# Substitutions in a minibinder against an ArsR family regulator

The target, a DNA-binding transcriptional regulator of the ArsR family: MSSQQVNGSTDADSSAEGSDDDRVFKALANSTRRRMLDALKSGSCSTGQLCEHFPELDRTTVLQHLRVLERAGLVIGTRIGRERHLTLAPLPIKRIHDRWIGEYARAAVELLEELDSE

The starting minibinder, 78 residues long: NEDREELKRLLKSAIKEPVELPLSALDRARRRRPSPRKIERIEKSVKKILERAEEDMEDLDEAMERAFEREEEEEEEQ

Co-folded model of the target and the binder:
Amino acid sequence: MSSQQVNGSTDADSSAEGSDDDRVFKALANSTRRRMLDALKSGSCSTGQLCEHFPELDRTTVLQHLRVLERAGLVIGTRIGRERHLTLAPLPIKRIHDRWIGEYARAAVELLEELDSE
Amino acid sequence: NEDREELKRLLKSAIKEPVELPLSALDRARRRRPSPRKIERIEKSVKKILERAEEDMEDLDEAMERAFEREEEEEEEQ
Repeated sequence: MSSQQVNGSTDADSSAEGSDDDRVFKALANSTRRRMLDALKSGSCSTGQLCEHFPELDRTTVLQHLRVLERAGLVIGTRIGRERHLTLAPLPIKRIHDRWIGEYARAAVELLEELDSE
Repeated sequence: NEDREELKRLLKSAIKEPVELPLSALDRARRRRPSPRKIERIEKSVKKILERAEEDMEDLDEAMERAFEREEEEEEEQ
């Protein structure tokens, strides 16, 4: 029962072929991880500071979520001194936007300007 | 699962909400009796935008379903 669609569809060596998008979608499909990304919009923080921002979660749970975000390329860790600092990496979200969502707000503005040109 | 459905609604709304603004403006413009050629051109543009938006939402759905199927595969392998 290893299903054919599961086995053949991952083609795991092709990192540009949507497995990157797959990881981004999986990372975003969790409200806690989206709140963690929101926390990083204000600026980078250390791993300890991120844990303090979510006191309702134990540290192991925060680190597991962090690993998912890092695998998706949404968070980058850099060692500064004794601490690991985490920074939001927006490129994978921009790629989701450009590939799957588009520029409908811009198109709407341009059409509205044409309508009002009398 | 509720997290997955919430993400789908969130991302599809980024396509749908901007498109509703030109639709309401076109309805308003029709009441002002614009030239037939101008209104026809704008209607054609709106139609193209709506068709593309539907295609993009279908493509987005398929991409997300594929991602979630891969997650299920990983859970089965433990």

The binder laid two helices across a site drawn from both ends of the target sequence. The target offered nonpolar surface at F25, L28 and A29, and again from W100, I101 and Y104 out to L111 and L115, with charged residues such as K26, R34 and E114 alongside. After its second helix, the binder ended in an acidic tail.

All structures were computed, and each effect came from comparing predicted interfaces rather than from measurement. Each design was built on and compared with the template, the best design up to that point. Substitutions always refer to the binder.

## 1. A53→G/A67→Q

For A53→G/A67→Q, the predicted outcome was a large loss of affinity. Binder A53 had rested against target Y104, and A67 against target D22 and F25, but the new design could not be placed reliably. Glycine may have loosened the helix, or glutamine may have been too large for its space.

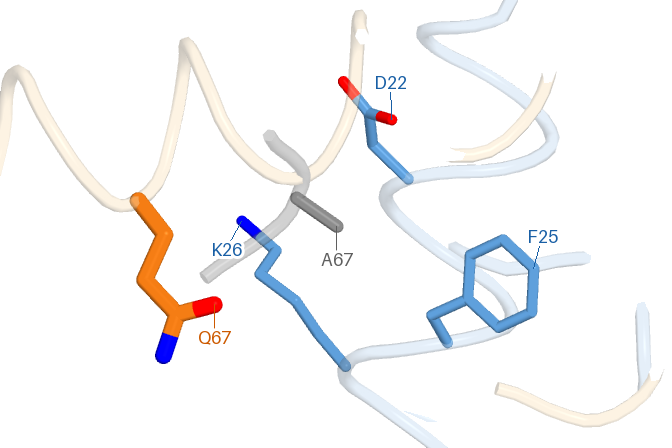
A67→Q overlaid on the template's pose, with the old side chain gray, the new one orange and target D22, F25 and K26 blue. Only one of the repeated predictions is pictured each time, with dashes for its possible hydrogen bonds; the text follows the consensus of the predictions, so the two can differ.

## 2. E6→D/A67→S

E6→D/A67→S was predicted to weaken binding greatly. Binder E6 had formed a salt bridge with target R34, while A67 lay against target F25. Aspartate shortens the reach of the charge, and serine adds polarity and suits helices less well than alanine. With no dependable model of the complex, neither explanation could be checked.

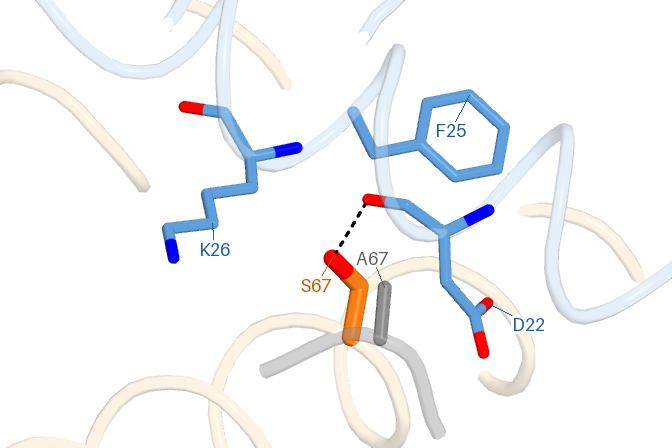
A67→S beside target D22, F25 and K26.

## 3. E6→G/R70→Y

E6→G/R70→Y, with a substitution in each helix, strongly disfavored binding in the prediction. Glycine removed the side chain that had paired with target R34, whereas binder R70 had only grazed target S19 and D22. No convincing bound arrangement emerged, and the cause remained open.

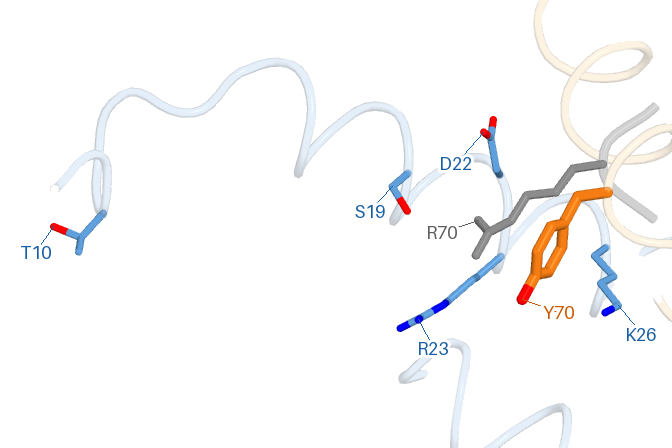
R70→Y near target S19, D22, R23 and K26.

## 4. E71→Y/E76→P

The predicted outcome of E71→Y/E76→P was a gain of affinity. In the binder's tail, E71 had touched target K26; tyrosine spread across target D22, R23 and K26 and added a backbone hydrogen bond with K26. Binder E76 had lacked a steady partner, but proline settled against target Q64, H65 and V68. Elsewhere, binder R52 gained a salt bridge to target E103, while E74 lost its bridge to target K26.

A broad ring and a rigid proline plausibly anchored the tail, although their contributions were not separated. This design became the template.

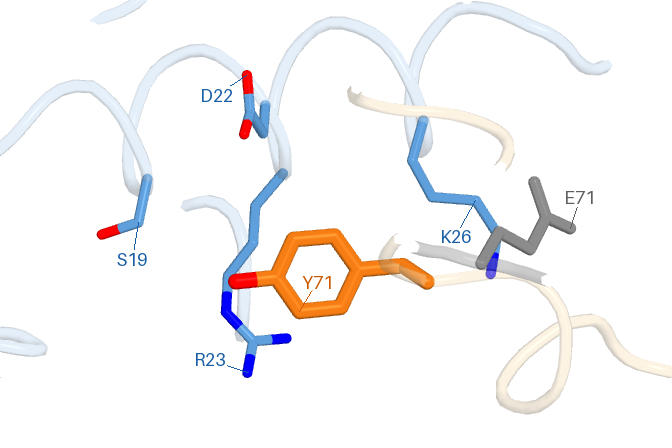
E71→Y with target S19, D22, R23 and K26.

## 5. L21→G/A25→G/R66→L

L21→G/A25→G/R66→L was predicted to leave binding about unchanged. Binder L21 and A25 had only brushed the target around L112 and L115, as did the glycines, and position 66 had no steady partner before or after. There was apparently little contact to lose. The template was retained.

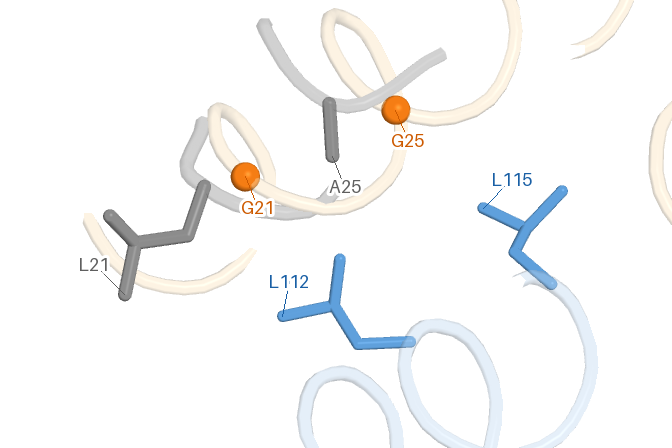
L21→G and A25→G near target L112 and L115.

## 6. E6→R/F68→D

Within the binding region, E6→R/F68→D heavily disfavored modelled binding. Binder F68 had covered target F25, K26 and A29, a largely nonpolar patch ill suited to aspartate. Arginine at position 6 also reversed the charge facing target R34. Either change might explain why the binder found no reliable placement.

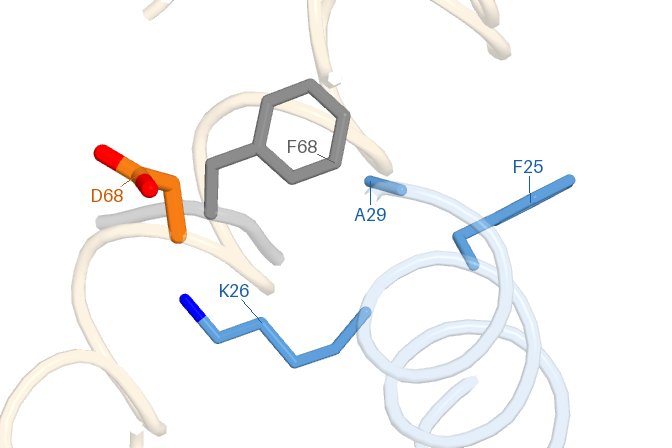
F68→D beside target F25, K26 and A29.

## 7. M64→L/Y71→Q

For M64→L/Y71→Q, the computed result was a large drop in affinity. Leucine at 64 still met target F25. Glutamine at 71 kept the backbone hydrogen bond with target K26 but gave up the ring's packing against target D22, R23 and K26. This suggested that the aromatic surface mattered, though a cost from leucine was not excluded.

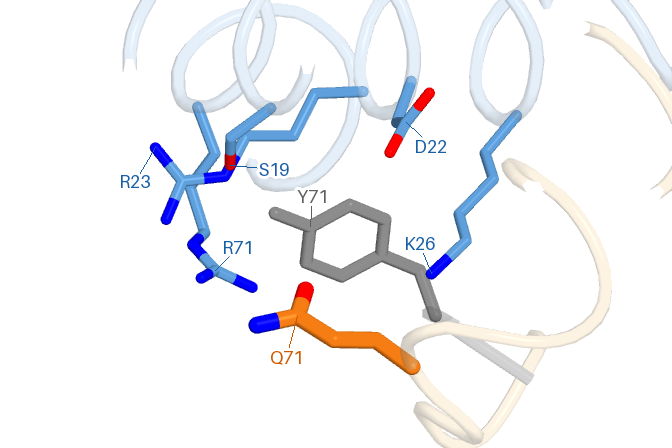
Y71→Q among target S19, D22, R23, K26 and R71.

## 8. A14→G/L60→A/Q78→L

A14→G/L60→A/Q78→L was predicted to weaken binding. Binder G14 scarcely reached target I101, A60 kept target W100 but lost F25, and L78 gave up a backbone hydrogen bond with target H65. Binder L11 picked up contacts with target W100 and I101, apparently too little to compensate.

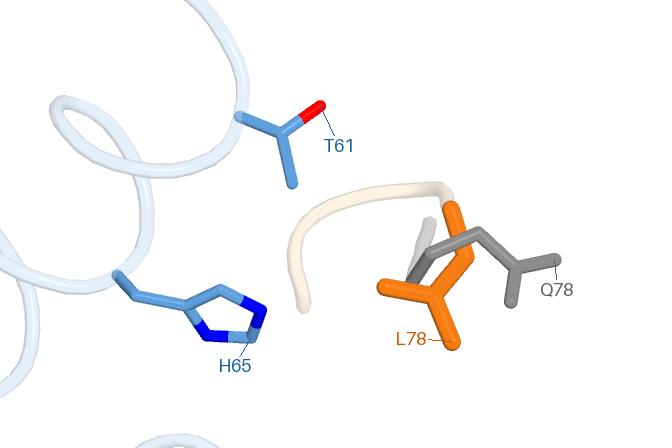
Q78→L near target T61 and H65.

## 9. D3→F/P18→W/A63→L

At the interface, D3→F/P18→W/A63→L strongly disfavored predicted binding. Binder D3 had met target N30, P18 had fitted against target Y104 and A105, and A63 against target W100. Every replacement was larger, so crowding was plausible, but there was no trustworthy complex to inspect.

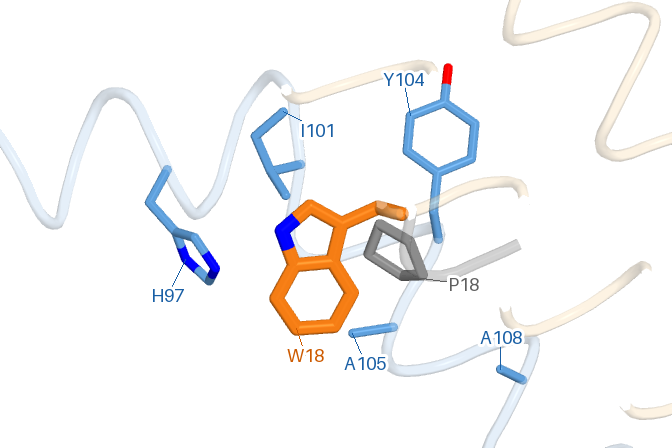
P18→W with target I101, Y104, A105 and A108.

## 10. E6→F/A53→M/L60→Y

The prediction for E6→F/A53→M/L60→Y was a severe loss of affinity. Besides removing the charge facing target R34, the design enlarged binder A53 beside target Y104, and L60 beside target F25 and W100. Those aromatic residues may have left little spare room, although the binder's position was too uncertain to tell.

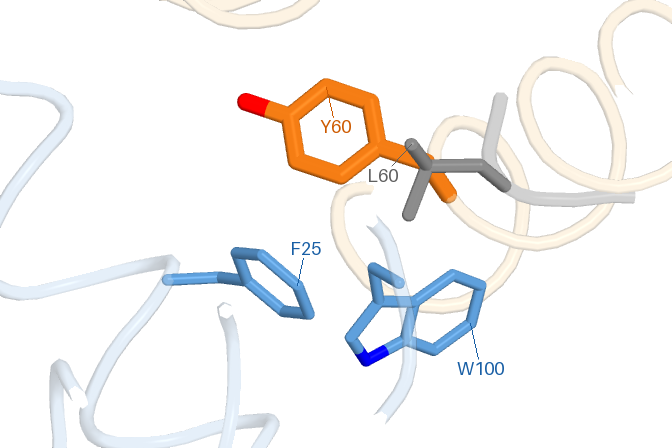
L60→Y beside target F25 and W100.

## 11. M64→L/P76→H

M64→L/P76→H was computed to weaken binding sharply. Leucine again preserved contact with target F25, whereas histidine held none of proline's contacts with target Q64, H65 and V68. Release of the tail was a likely cause, but M64→L, shared with design 7, could have contributed to both losses.

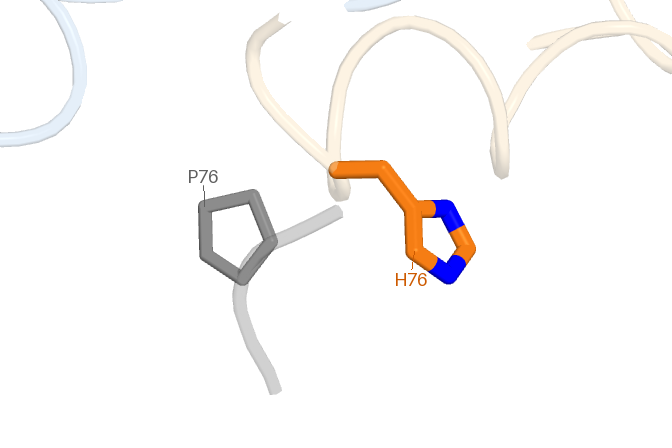
P76→H with the template binder overlaid on the new pose and no target residue near enough to draw.

## 12. A14→V/A63→I/F68→W

In the binding helices, A14→V/A63→I/F68→W greatly disfavored modelled binding, leaving no credible complex. Binder A14 had faced target I101, A63 target W100, and F68 the patch around target F25. All stayed hydrophobic, so added bulk, or the weaker helix preference of β-branched valine and isoleucine, may have been responsible.

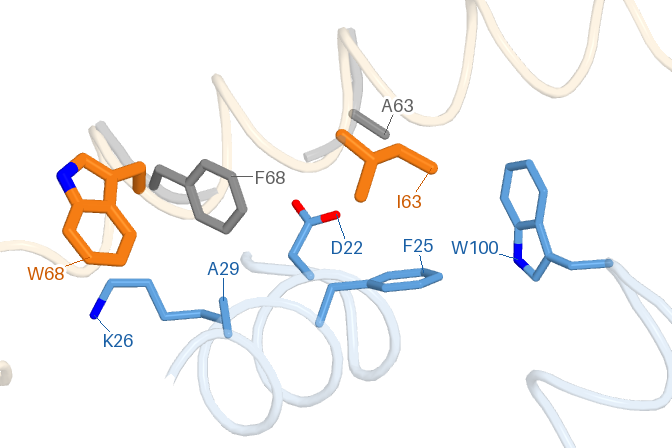
A63→I and F68→W with target D22, F25, K26, A29 and W100.

## 13. A14→P/I39→K

For A14→P/I39→K, the expected outcome was much lower affinity. Binder A14 had sat against target I101, while I39 had only skimmed target L115. Proline lacks the amide hydrogen used in helical hydrogen bonds and may have distorted the first helix, but without a reliable structure the lysine could not be cleared.

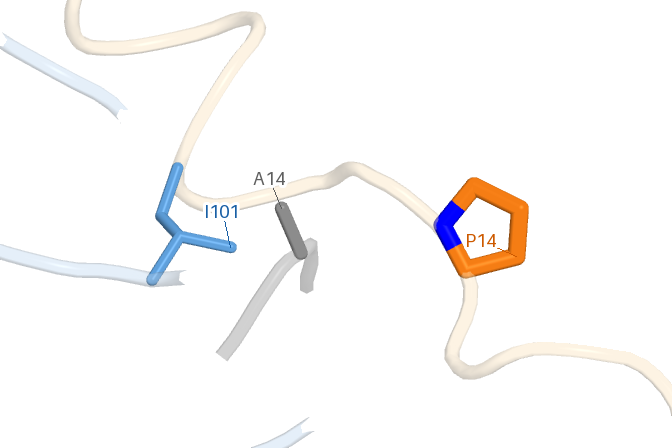
A14→P overlaid on the template's pose beside target I101.

## 14. I15→E/I49→M/L60→F

I15→E/I49→M/L60→F was predicted to weaken binding severely, and no dependable placement was found. Glutamate put a charge where binder I15 had met target I101 and Y104, probably an unfavorable exchange. The other substitutions reshaped side chains facing target Y104 and A107 (position 49) and target F25 and W100 (position 60), so the loss could not be assigned.

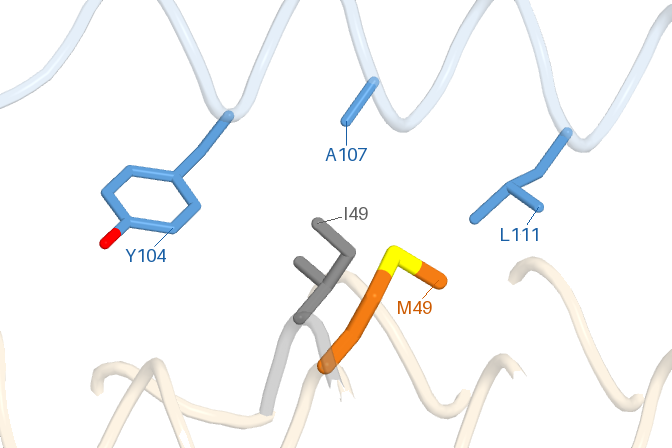
I49→M overlaid on the template's pose near target Y104, A107 and L111.

## 15. I15→F/P76→E

Within the binding region, I15→F/P76→E strongly disfavored computed binding. Binder F15 retained contact with target I101 and Y104 and added a backbone hydrogen bond with Y104, although neighboring A14 lost target I101. Restoring glutamate at 76 gave up the patch at target Q64, H65 and V68. As in design 11, this pointed to the proline's value without isolating it.

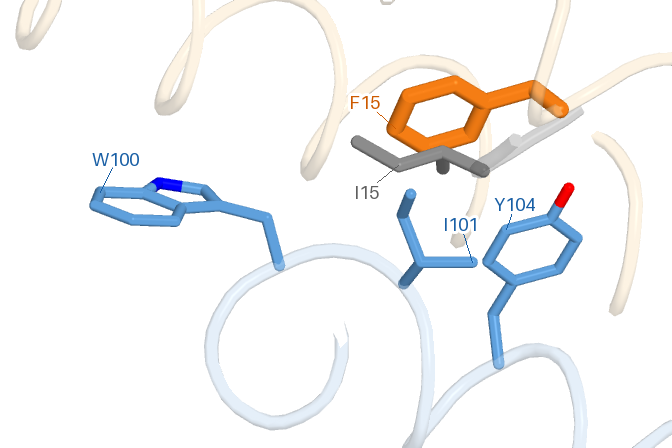
I15→F beside target W100, I101 and Y104.

## 16. D3→T/E75→Y/P76→D

The predicted outcome of D3→T/E75→Y/P76→D was a large loss of affinity. Binder D3 and E75 had both contacted target N30, and E75 had formed salt bridges with target K26 and R33, which tyrosine cannot replace. Removing that charge together with the proline may have freed the tail, though the new complex was too uncertain to show it.

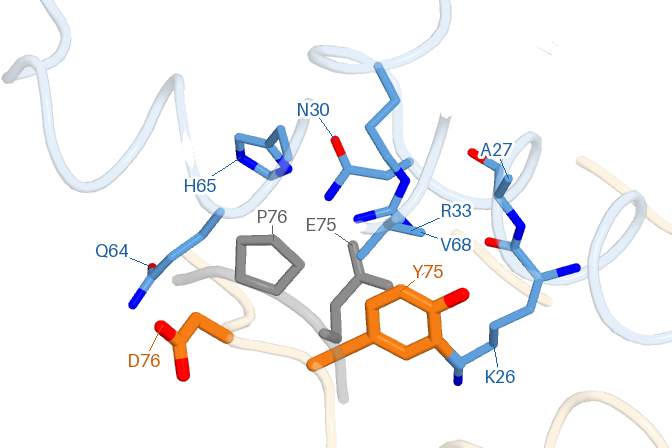
E75→Y and P76→D with target K26, N30, R33, Q64, H65 and V68.

## 17. P22→M/S45→R/E72→A

P22→M/S45→R/E72→A was predicted to strengthen binding. Methionine kept proline's contacts with target A108 and L111 and also reached A107. Binder S45 had hardly met target L111, whereas arginine formed a salt bridge with target E114. Position 72 had no steady contact in either form. Nearby, binder A29 gained packing against target L115, and I42 against target L111, while some other contacts lapsed.

Fuller packing, a more regular helix without proline and the new charge pair could each have helped. All three substitutions were carried into the new template.

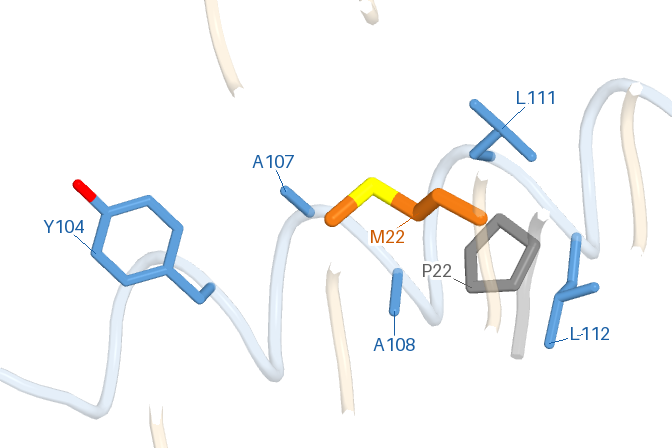
P22→M with target Y104, A107, A108, L111 and L112.

## 18. E6→Y/A25→M

In the first helix, E6→Y/A25→M had a roughly neutral influence on predicted binding. Tyrosine lay against target R34 in place of the salt bridge, and binder D3 took up pairing with that arginine. Methionine turned the glancing contacts of binder A25 into packing against target A108, L111 and L112, yet the design gained nothing overall. The E6 salt bridge thus appeared replaceable in this setting. The template was retained.

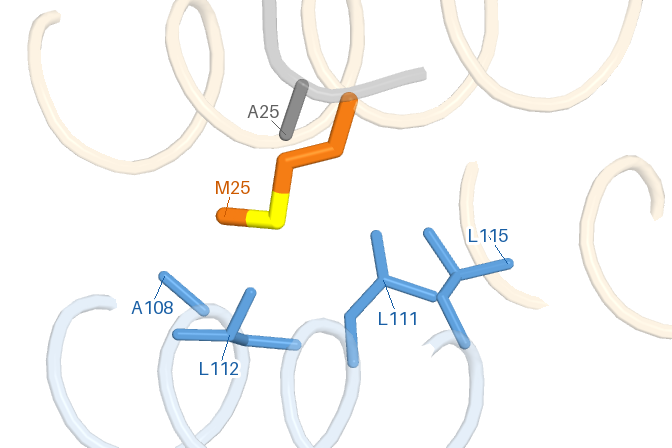
A25→M near target A108, L111, L112 and L115.

## The final design and what the target favors

Design 17 was the best overall. It carried E71→Y/E76→P and P22→M/S45→R/E72→A, and its predicted binding was far better than that of the start, with a confidently modelled interface.

Final sequence: NEDREELKRLLKSAIKEPVELMLSALDRARRRRPSPRKIERIEKRVKKILERAEEDMEDLDEAMERAFERYAEEEPEQ

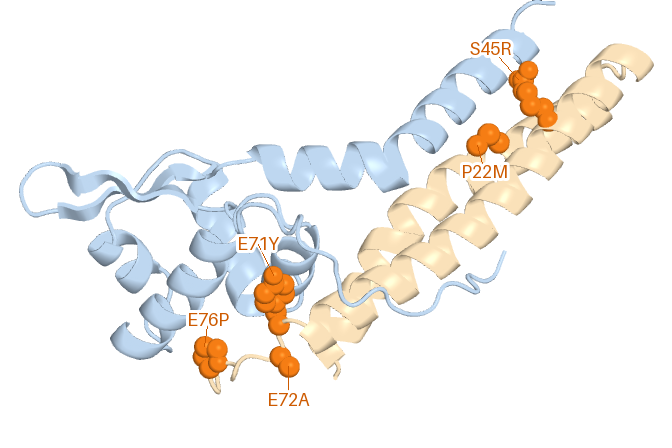
The final complex, with the target pale blue, the binder pale orange and side chains that differ from the start as orange spheres.

The predictions favored a closely fitted nonpolar core. Binder L7, L11, L60, M64 and F68 surrounded target F25, while I15, P18 and I49 met target Y104, and alanines at 14, 53, 63 and 67 completed the surface. Designs that enlarged, trimmed or added polarity to the core positions tested all fared worse, as did those with M64→L, though always with other substitutions present.

The predicted gains came at the edges, in groups of substitutions. In the tail, they favored an aromatic residue at 71 against target D22, R23 and K26, and proline at 76 against target Q64 and H65, with an acid retained at 75 for target K26 and R33. At the other end, they favored a flexible nonpolar side chain at 22 against target A107, A108 and L111, together with a positive charge at 45 facing target E114. Binder positions 21, 25 and 66 tolerated the changes tried. On this evidence, a binder should keep its small core residues small, avoid charge at 15 and 68, and preserve the tail's hold on the target.